A lone phenylalanine supplies the only aromatic ring in the site addressed here, a largely helical surface of a MafI family immunity protein from Pseudomonadota. The binder was an antibody Fv. Its structures and binding outcomes were all predicted, with no experimental affinity data behind them.

Target sequence: MSNFDVIESLFSELAIAAGSELSESERAEIQSFIDVGEYGVALETAVDIYAEEKKIPSAEVVTLIEKLALEMSMEPESVLRRFAA

Starting design: VH: DVQLQESGPSLVKPSQTLSLTCSVTGDSVSSGFWSWIRKFPGNRLEYMGYVNSDGKTKYNPSLKSRISITRDTSKNQYYLDLNSVTTEDTATYYCANYLLDYWGQGTLVTVSA VL: DIVLTQSPATLSVTPGNSVSLSCRASQSIRFFVHWYQQKSHESPRLLIKYGDSLESGIPSRFRGRGRGTRFRLSINSVETEDFGMYFCQQRVGKSLTFGGGTKLEIK

A model of the two together, with the target as the first chain:
């Protein structure tokens, strides 16, 4: 019911969808921000890892990132522009 | 499953305000981003704008002086007001979520004297 | 803002033949293009997201490809239920925009 429950559920789906695209240490970094309730930082960290490591996210990963941004009232366009082609 | 349904008048006179309601079921208007889109005769689609979970809006610049999108979280509805309409605003109007994977059925609004 | 230009405006095809619809962006949108189908008296239906990802429930005869500024939607062996309008769409620019559409009609 709470917005935080929805956000944490979406992060759980993101972890599964991102699976082999992220290393164990990268997943741990994202999770460390989730664990302390820094959801915006967690999302930015996930996007930055994809951009900095030149990873190409699956469509499922991009969809979940957009849903997370929407749940946090972040401008969806700004998040999308961070991904490398 | 998310469902959206438009309601409002099918005929509006020039210079008046076009006002539409979108009723949402299966999700809450208080979270996420909620959109209005229109399709003109000749099949051109135009994204009109959205309202987000904080009540903030973003509008197509071509409509910015005329458009208002608002919401009522207690009724789980959001609204379109388009001021000073002309016959060029005749279109089928759709409500949809931001990702555009859920759409209402659309409602034809004719602007005619 | 980002203009999406679709061609051809109308495409006439005999069922069973294959077609390819074009969408061109005025500037790079990487792979962030989405394709919609709209049949008469229906709402648009999402077919393909992010260039090539087929939406659940969409037949495998639909295929998207392209990146940067040039994109295509292919329909292998067109069926009678495929006739209607097809739109490309993007949401990475300043505002969300659609292409002008391609009407797919029976020859």

Numbering runs sequentially along each chain, not by an antibody scheme. Binder residues are marked VH or VL, and unmarked residues belong to the target. Each mutant was made from, and compared with, the best design so far (the working design), and its mutations were dropped unless noted.

The binder was first changed by VH Phe33 to His (CDR-H1) and VL Ser53 to Arg (CDR-L2). A large impairment of binding was predicted. VH Phe33 had lain against Leu70, Ser73 and Pro76, while VL Ser53 had only grazed Ala59. The mutant could not be placed reliably on the target, and neither mutation could be singled out.

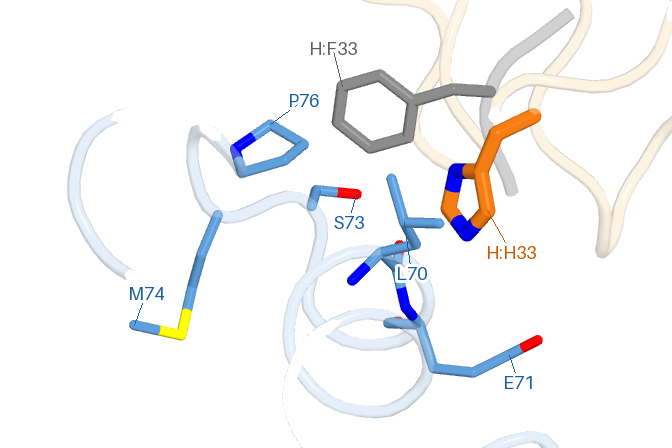
VH Phe33 to His, laid onto the earlier pose near Leu70, Ser73 and Pro76, with the old side chain gray, the new one orange and target residues blue. Dashes in these pictures mark polar contacts in a single prediction; only those that persist from model to model count as bonds in the text.

VL Tyr50 to Phe (CDR-L2) was essentially binding-neutral in the model. The tyrosine had rested on Ala59, Val62 and Thr63 and hydrogen-bonded to Glu66. Phenylalanine lost that bond but packed against Ala59, Val62 and Glu66, suggesting that the hydroxyl was dispensable.

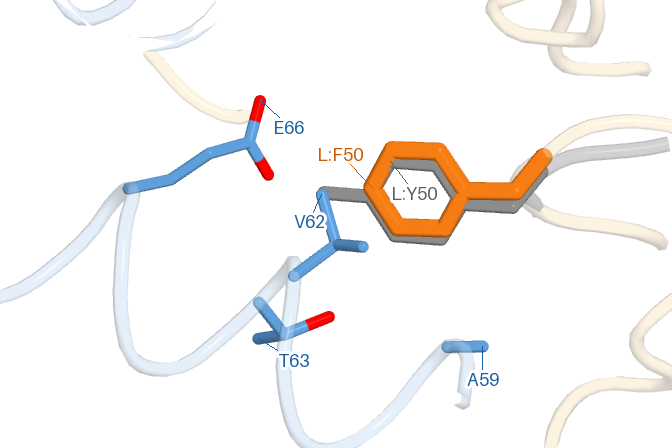
VL Tyr50 to Phe, with Ala59, Val62, Thr63 and Glu66.

Next to the working design, the mutant combining VL Arg30 to Lys (CDR-L1) and VL Tyr50 to Pro was predicted to bind far worse. The arginine had hydrogen-bonded to the Phe83 backbone and touched Ala84 and Ala85. Proline removed an aromatic ring and may have distorted CDR-L2, but no dependable complex emerged, and the two effects were not separated.

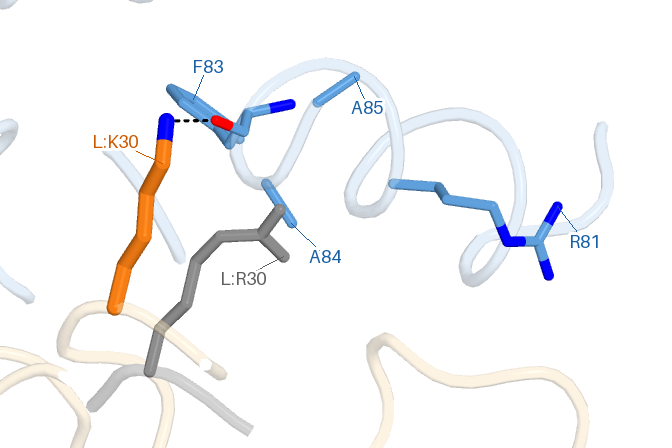
VL Arg30 to Lys, with Arg81, Phe83, Ala84 and Ala85.

The binder was then changed by VH Phe33 to Trp and VL Leu96 to Ser (CDR-L3). Enhanced binding was predicted, and both were carried forward. The indole kept Leu70 and Ser73, exchanged Pro76 for Met74 and Glu75, and hydrogen-bonded to the Leu70 backbone, which phenylalanine's side chain cannot do. The pose shifted, and VH Asp54 gained a hydrogen bond to Ser73. VL residue 96 made no lasting contact in either form, but its contribution was not isolated.

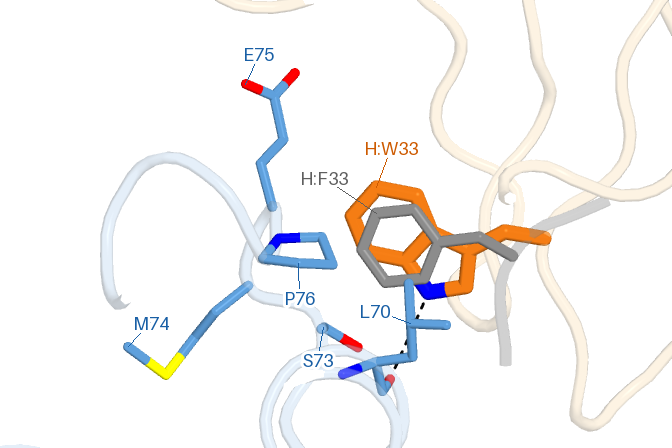
VH Phe33 to Trp, with Leu70, Ser73, Met74, Glu75 and Pro76.

VL Ser95 to Pro (CDR-L3) was computed to be roughly neutral for binding. Neither residue consistently touched the target. VL Lys94 gained a salt bridge to Glu75 and VH Tyr98 met Leu70, without evident benefit.

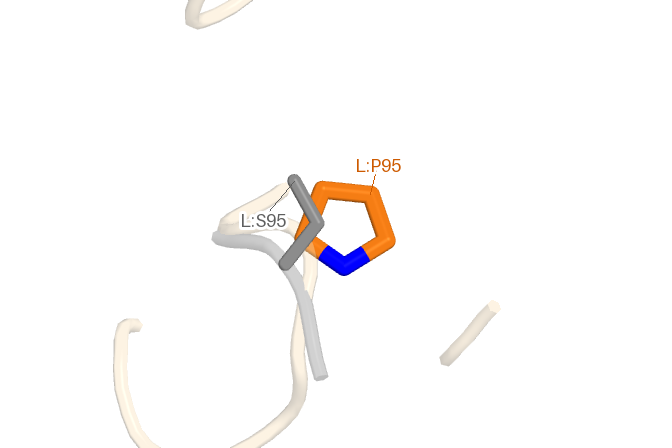
VL Ser95 to Pro, with no target residue close enough to draw.

Relative to the working design, the VL Phe32 to Tyr mutant (CDR-L1) was expected to bind far worse. The phenylalanine had by then settled against Leu80 and Arg81, and the mutant gave no trustworthy pose. There may have been no room for an added hydroxyl.

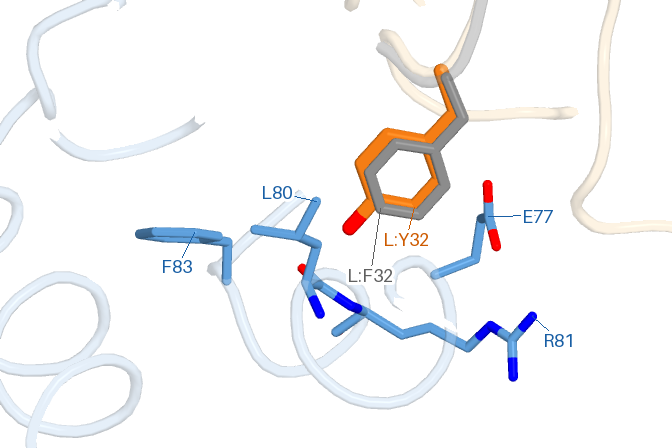
VL Phe32 to Tyr, laid onto the earlier pose near Glu77, Leu80, Arg81 and Phe83.

The next change was VL Phe32 to Leu. The model indicated enhanced binding, and the mutation was kept. Leucine retained Leu80 and Arg81 and also reached Glu77, which traded its hydrogen bond with VH Tyr98 for one with VL His34. A smaller, nonplanar hydrophobe apparently fitted this helix better than a ring.

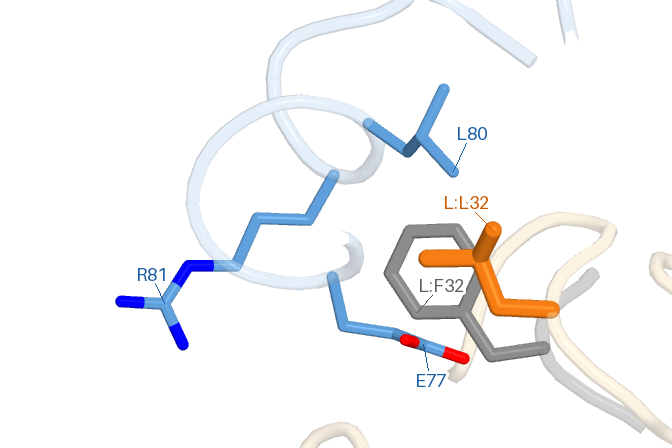
VL Phe32 to Leu, with Glu77, Leu80 and Arg81.

VH Leu99 to Val (CDR-H3) was about neutral for predicted binding. Leucine had touched Glu66 and Leu70, whereas the shorter valine reached only Glu66. This Leu70 contact therefore seemed to matter little.

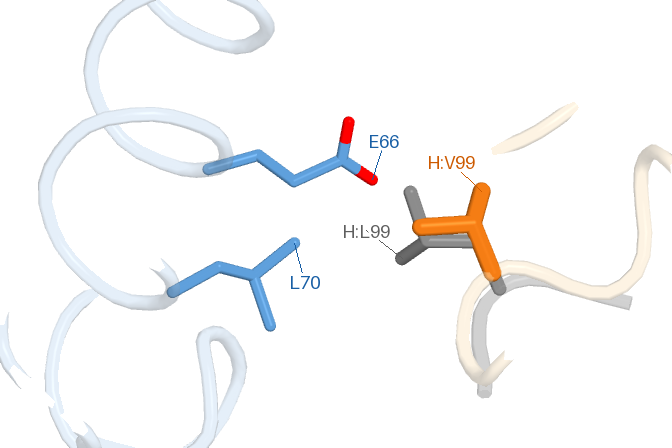
VH Leu99 to Val, with Glu66 and Leu70.

Beside the working design, the VH Tyr50 to Arg mutant (CDR-H2) bound far worse in the model. Tyrosine had packed against Glu75 and hydrogen-bonded to it. Arginine instead formed a salt bridge with Glu77, while VH Trp33 lost Ser73 and Met74. The new charge pair apparently could not repay the lost packing along this target loop.

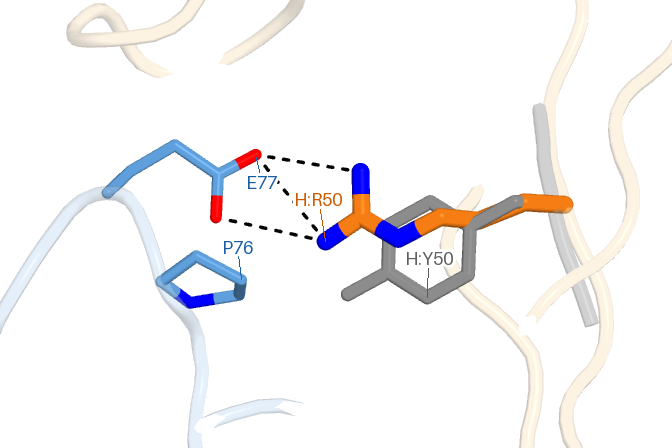
VH Tyr50 to Arg near Pro76 and Glu77, with the old binder laid onto the new pose.

The binder was altered by VL Phe31 to Tyr (CDR-L1). The computed consequence was severely impaired binding. Tyrosine preserved the phenylalanine's contact with Phe83 and added a hydrogen bond to the Leu80 backbone. The contacts did not explain the decline, although burying a hydroxyl can be costly.

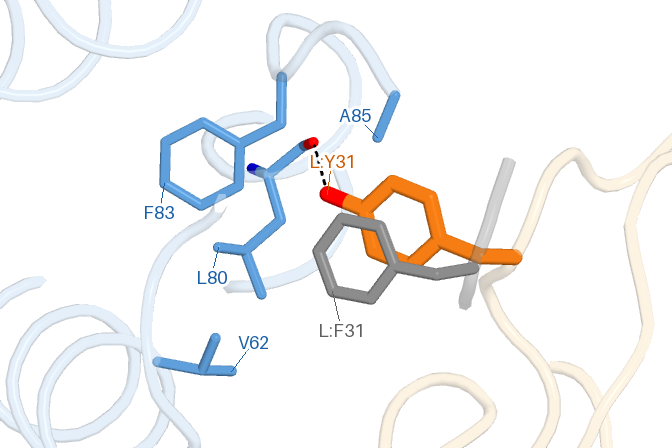
VL Phe31 to Tyr, with Val62, Leu80, Phe83 and Ala85.

VH Tyr50 to Phe was predicted to be nearly binding-neutral. The ring stayed against Glu75, and VH Tyr98 took over the hydrogen bond to that residue. Together with the arginine result, this suggested that the ring mattered more than its hydroxyl.

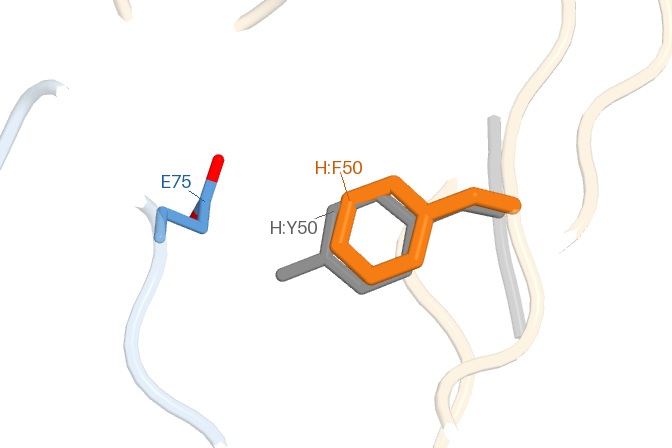
VH Tyr50 to Phe, with Glu75.

Compared with the working design, the VL Arg30 to Leu mutant was predicted to bind better, and it was carried forward. Arginine had hydrogen-bonded to the backbone of Arg81 and Phe83. Leucine gave up both bonds, stayed against Arg81 and added Ala84. Nonpolar packing, and removal of a positive charge beside Arg81, plausibly outweighed the loss.

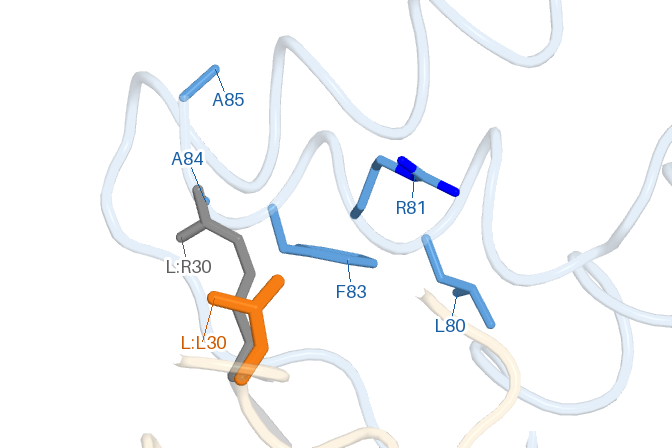
VL Arg30 to Leu, with Leu80, Arg81, Phe83, Ala84 and Ala85.

The binder was next changed by VL Leu32 to Val and VL Val92 to Thr (CDR-L3). A large impairment was computed. The new valine lost steady contact with Glu77, Leu80 and Arg81, while threonine kept the backbone hydrogen bond to Arg81 but packed there instead of on Glu77. VL Phe31 also left Phe83. Valine may have been too short at VL position 32, though neither mutation was tested alone.

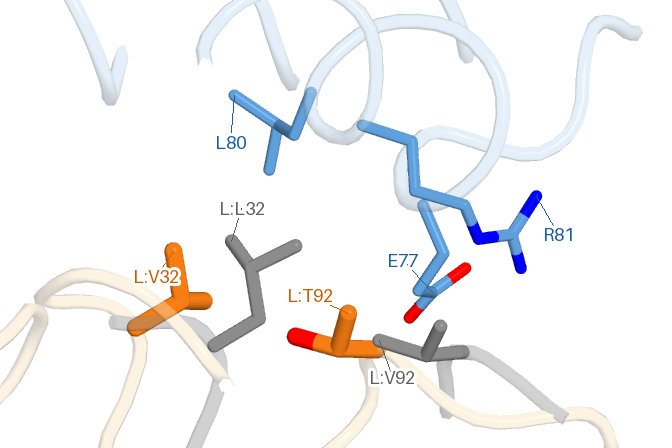
VL Leu32 to Val and VL Val92 to Thr, with Glu77, Leu80 and Arg81.

VH Trp33 to Tyr was a large loss for modelled binding. Tyrosine kept Leu70 and Ser73, touched Pro76 rather than Glu75, and hydrogen-bonded to the backbone of Met74 instead of Leu70. The pose shifted, and VH Tyr50 lost Glu75. The indole's breadth and donor placement thus appeared important.

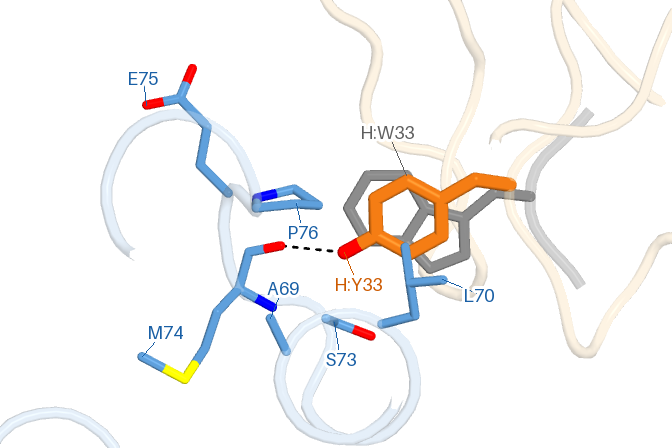
VH Trp33 to Tyr, with Leu70, Ser73, Met74, Glu75 and Pro76.

Next to the working design, the VL Phe31 to Leu mutant was predicted to bind far worse. Leucine left Phe83 and merely brushed Ile56, Pro57 and Val62, while VL Leu30 lost Arg81. An aliphatic group seemed a poor substitute for contact between two rings.

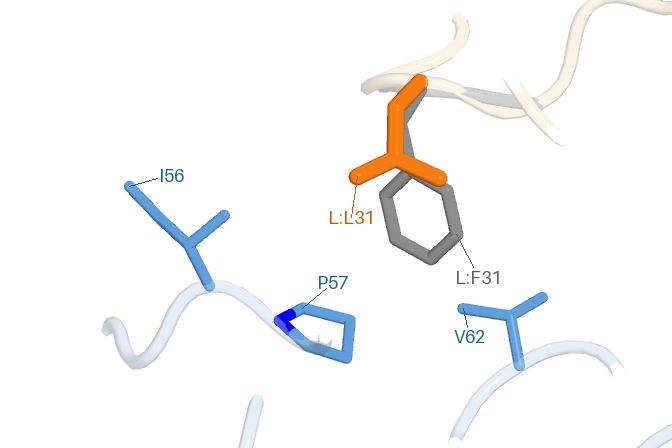
VL Phe31 to Leu near Ile56, Pro57 and Val62, with the old binder laid onto the new pose.

The binder was changed by VL Leu30 to Arg together with VL Phe31 to Leu. Greatly impaired binding was expected. Arginine recovered its bonds to the Arg81 and Phe83 backbone, but VL Leu31 only skimmed Ala84. Each residue had also been the less favored choice when compared singly.

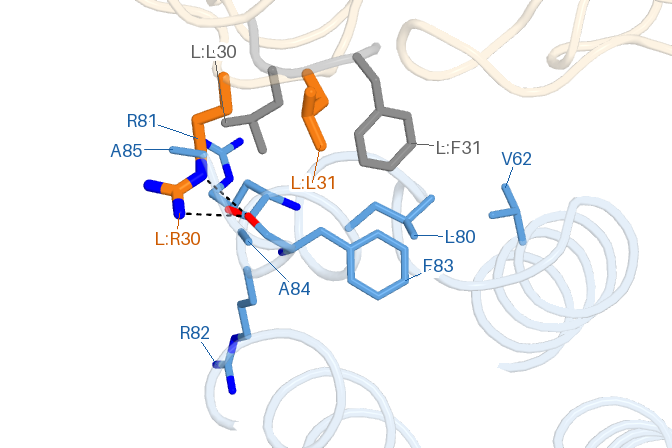
VL Leu30 to Arg and VL Phe31 to Leu, with Val62, Leu80, Arg81, Phe83 and Ala84.

VL Phe31 to Ala was a large loss for predicted binding. The Phe83 contact vanished with nothing stable in its place, and VL Leu32 lost Leu80. The ring may therefore also have helped to seat its neighbor.

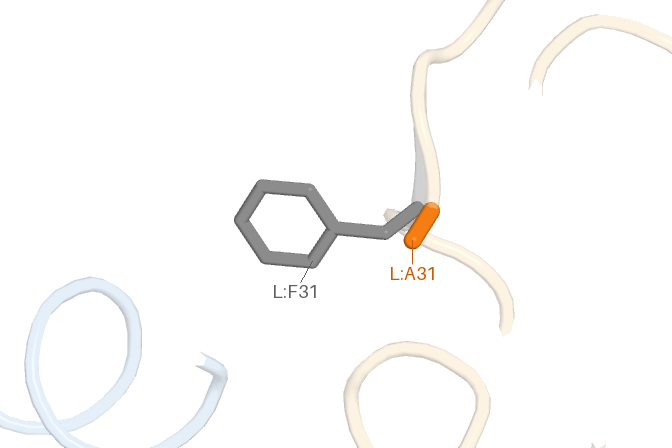
VL Phe31 to Ala, with the old binder laid onto the new pose and no target residue close enough to draw.

The best design overall carried VH Phe33 to Trp, VL Arg30 to Leu, VL Phe32 to Leu and VL Leu96 to Ser. It was predicted to bind far better than the starting design, with a confidently modelled interface.

Final design: VH: DVQLQESGPSLVKPSQTLSLTCSVTGDSVSSGWWSWIRKFPGNRLEYMGYVNSDGKTKYNPSLKSRISITRDTSKNQYYLDLNSVTTEDTATYYCANYLLDYWGQGTLVTVSA VL: DIVLTQSPATLSVTPGNSVSLSCRASQSILFLVHWYQQKSHESPRLLIKYGDSLESGIPSRFRGRGRGTRFRLSINSVETEDFGMYFCQQRVGKSSTFGGGTKLEIK

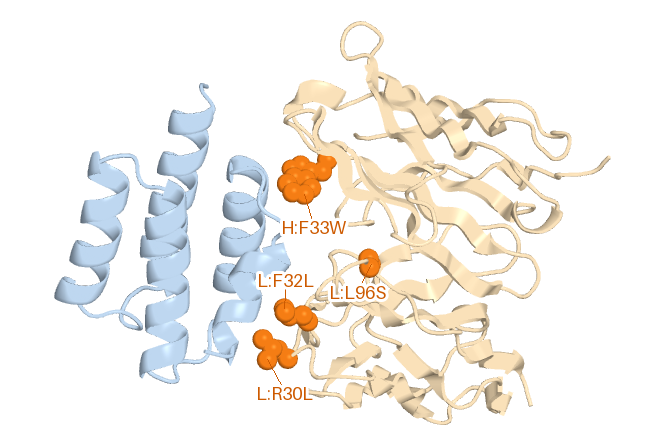
The final complex, with the target pale blue, the binder pale orange and side chains differing from the start as orange spheres.

Overall, the predictions favored closely fitted hydrophobic side chains at two patches. At Leu70 and the Ser73–Glu75 loop, they favored tryptophan at VH 33 and an aromatic ring at VH 50. Between Glu77 and Ala84, they favored leucines at VL 30 and 32, flanking a phenylalanine at VL 31 that met Phe83. Salt bridges from VH Lys58, VL Lys49 and VL Arg91 to Glu75, Glu66 and Glu77, respectively, completed the interface but were not probed directly. VH 99, VL 95 and the hydroxyls of both Tyr50 residues tolerated the conservative or peripheral changes tried. The predictions argued against tyrosine at VH 33, VL 31 or VL 32, against shrinking VL 31, and against trading packing for a salt bridge at VH 50.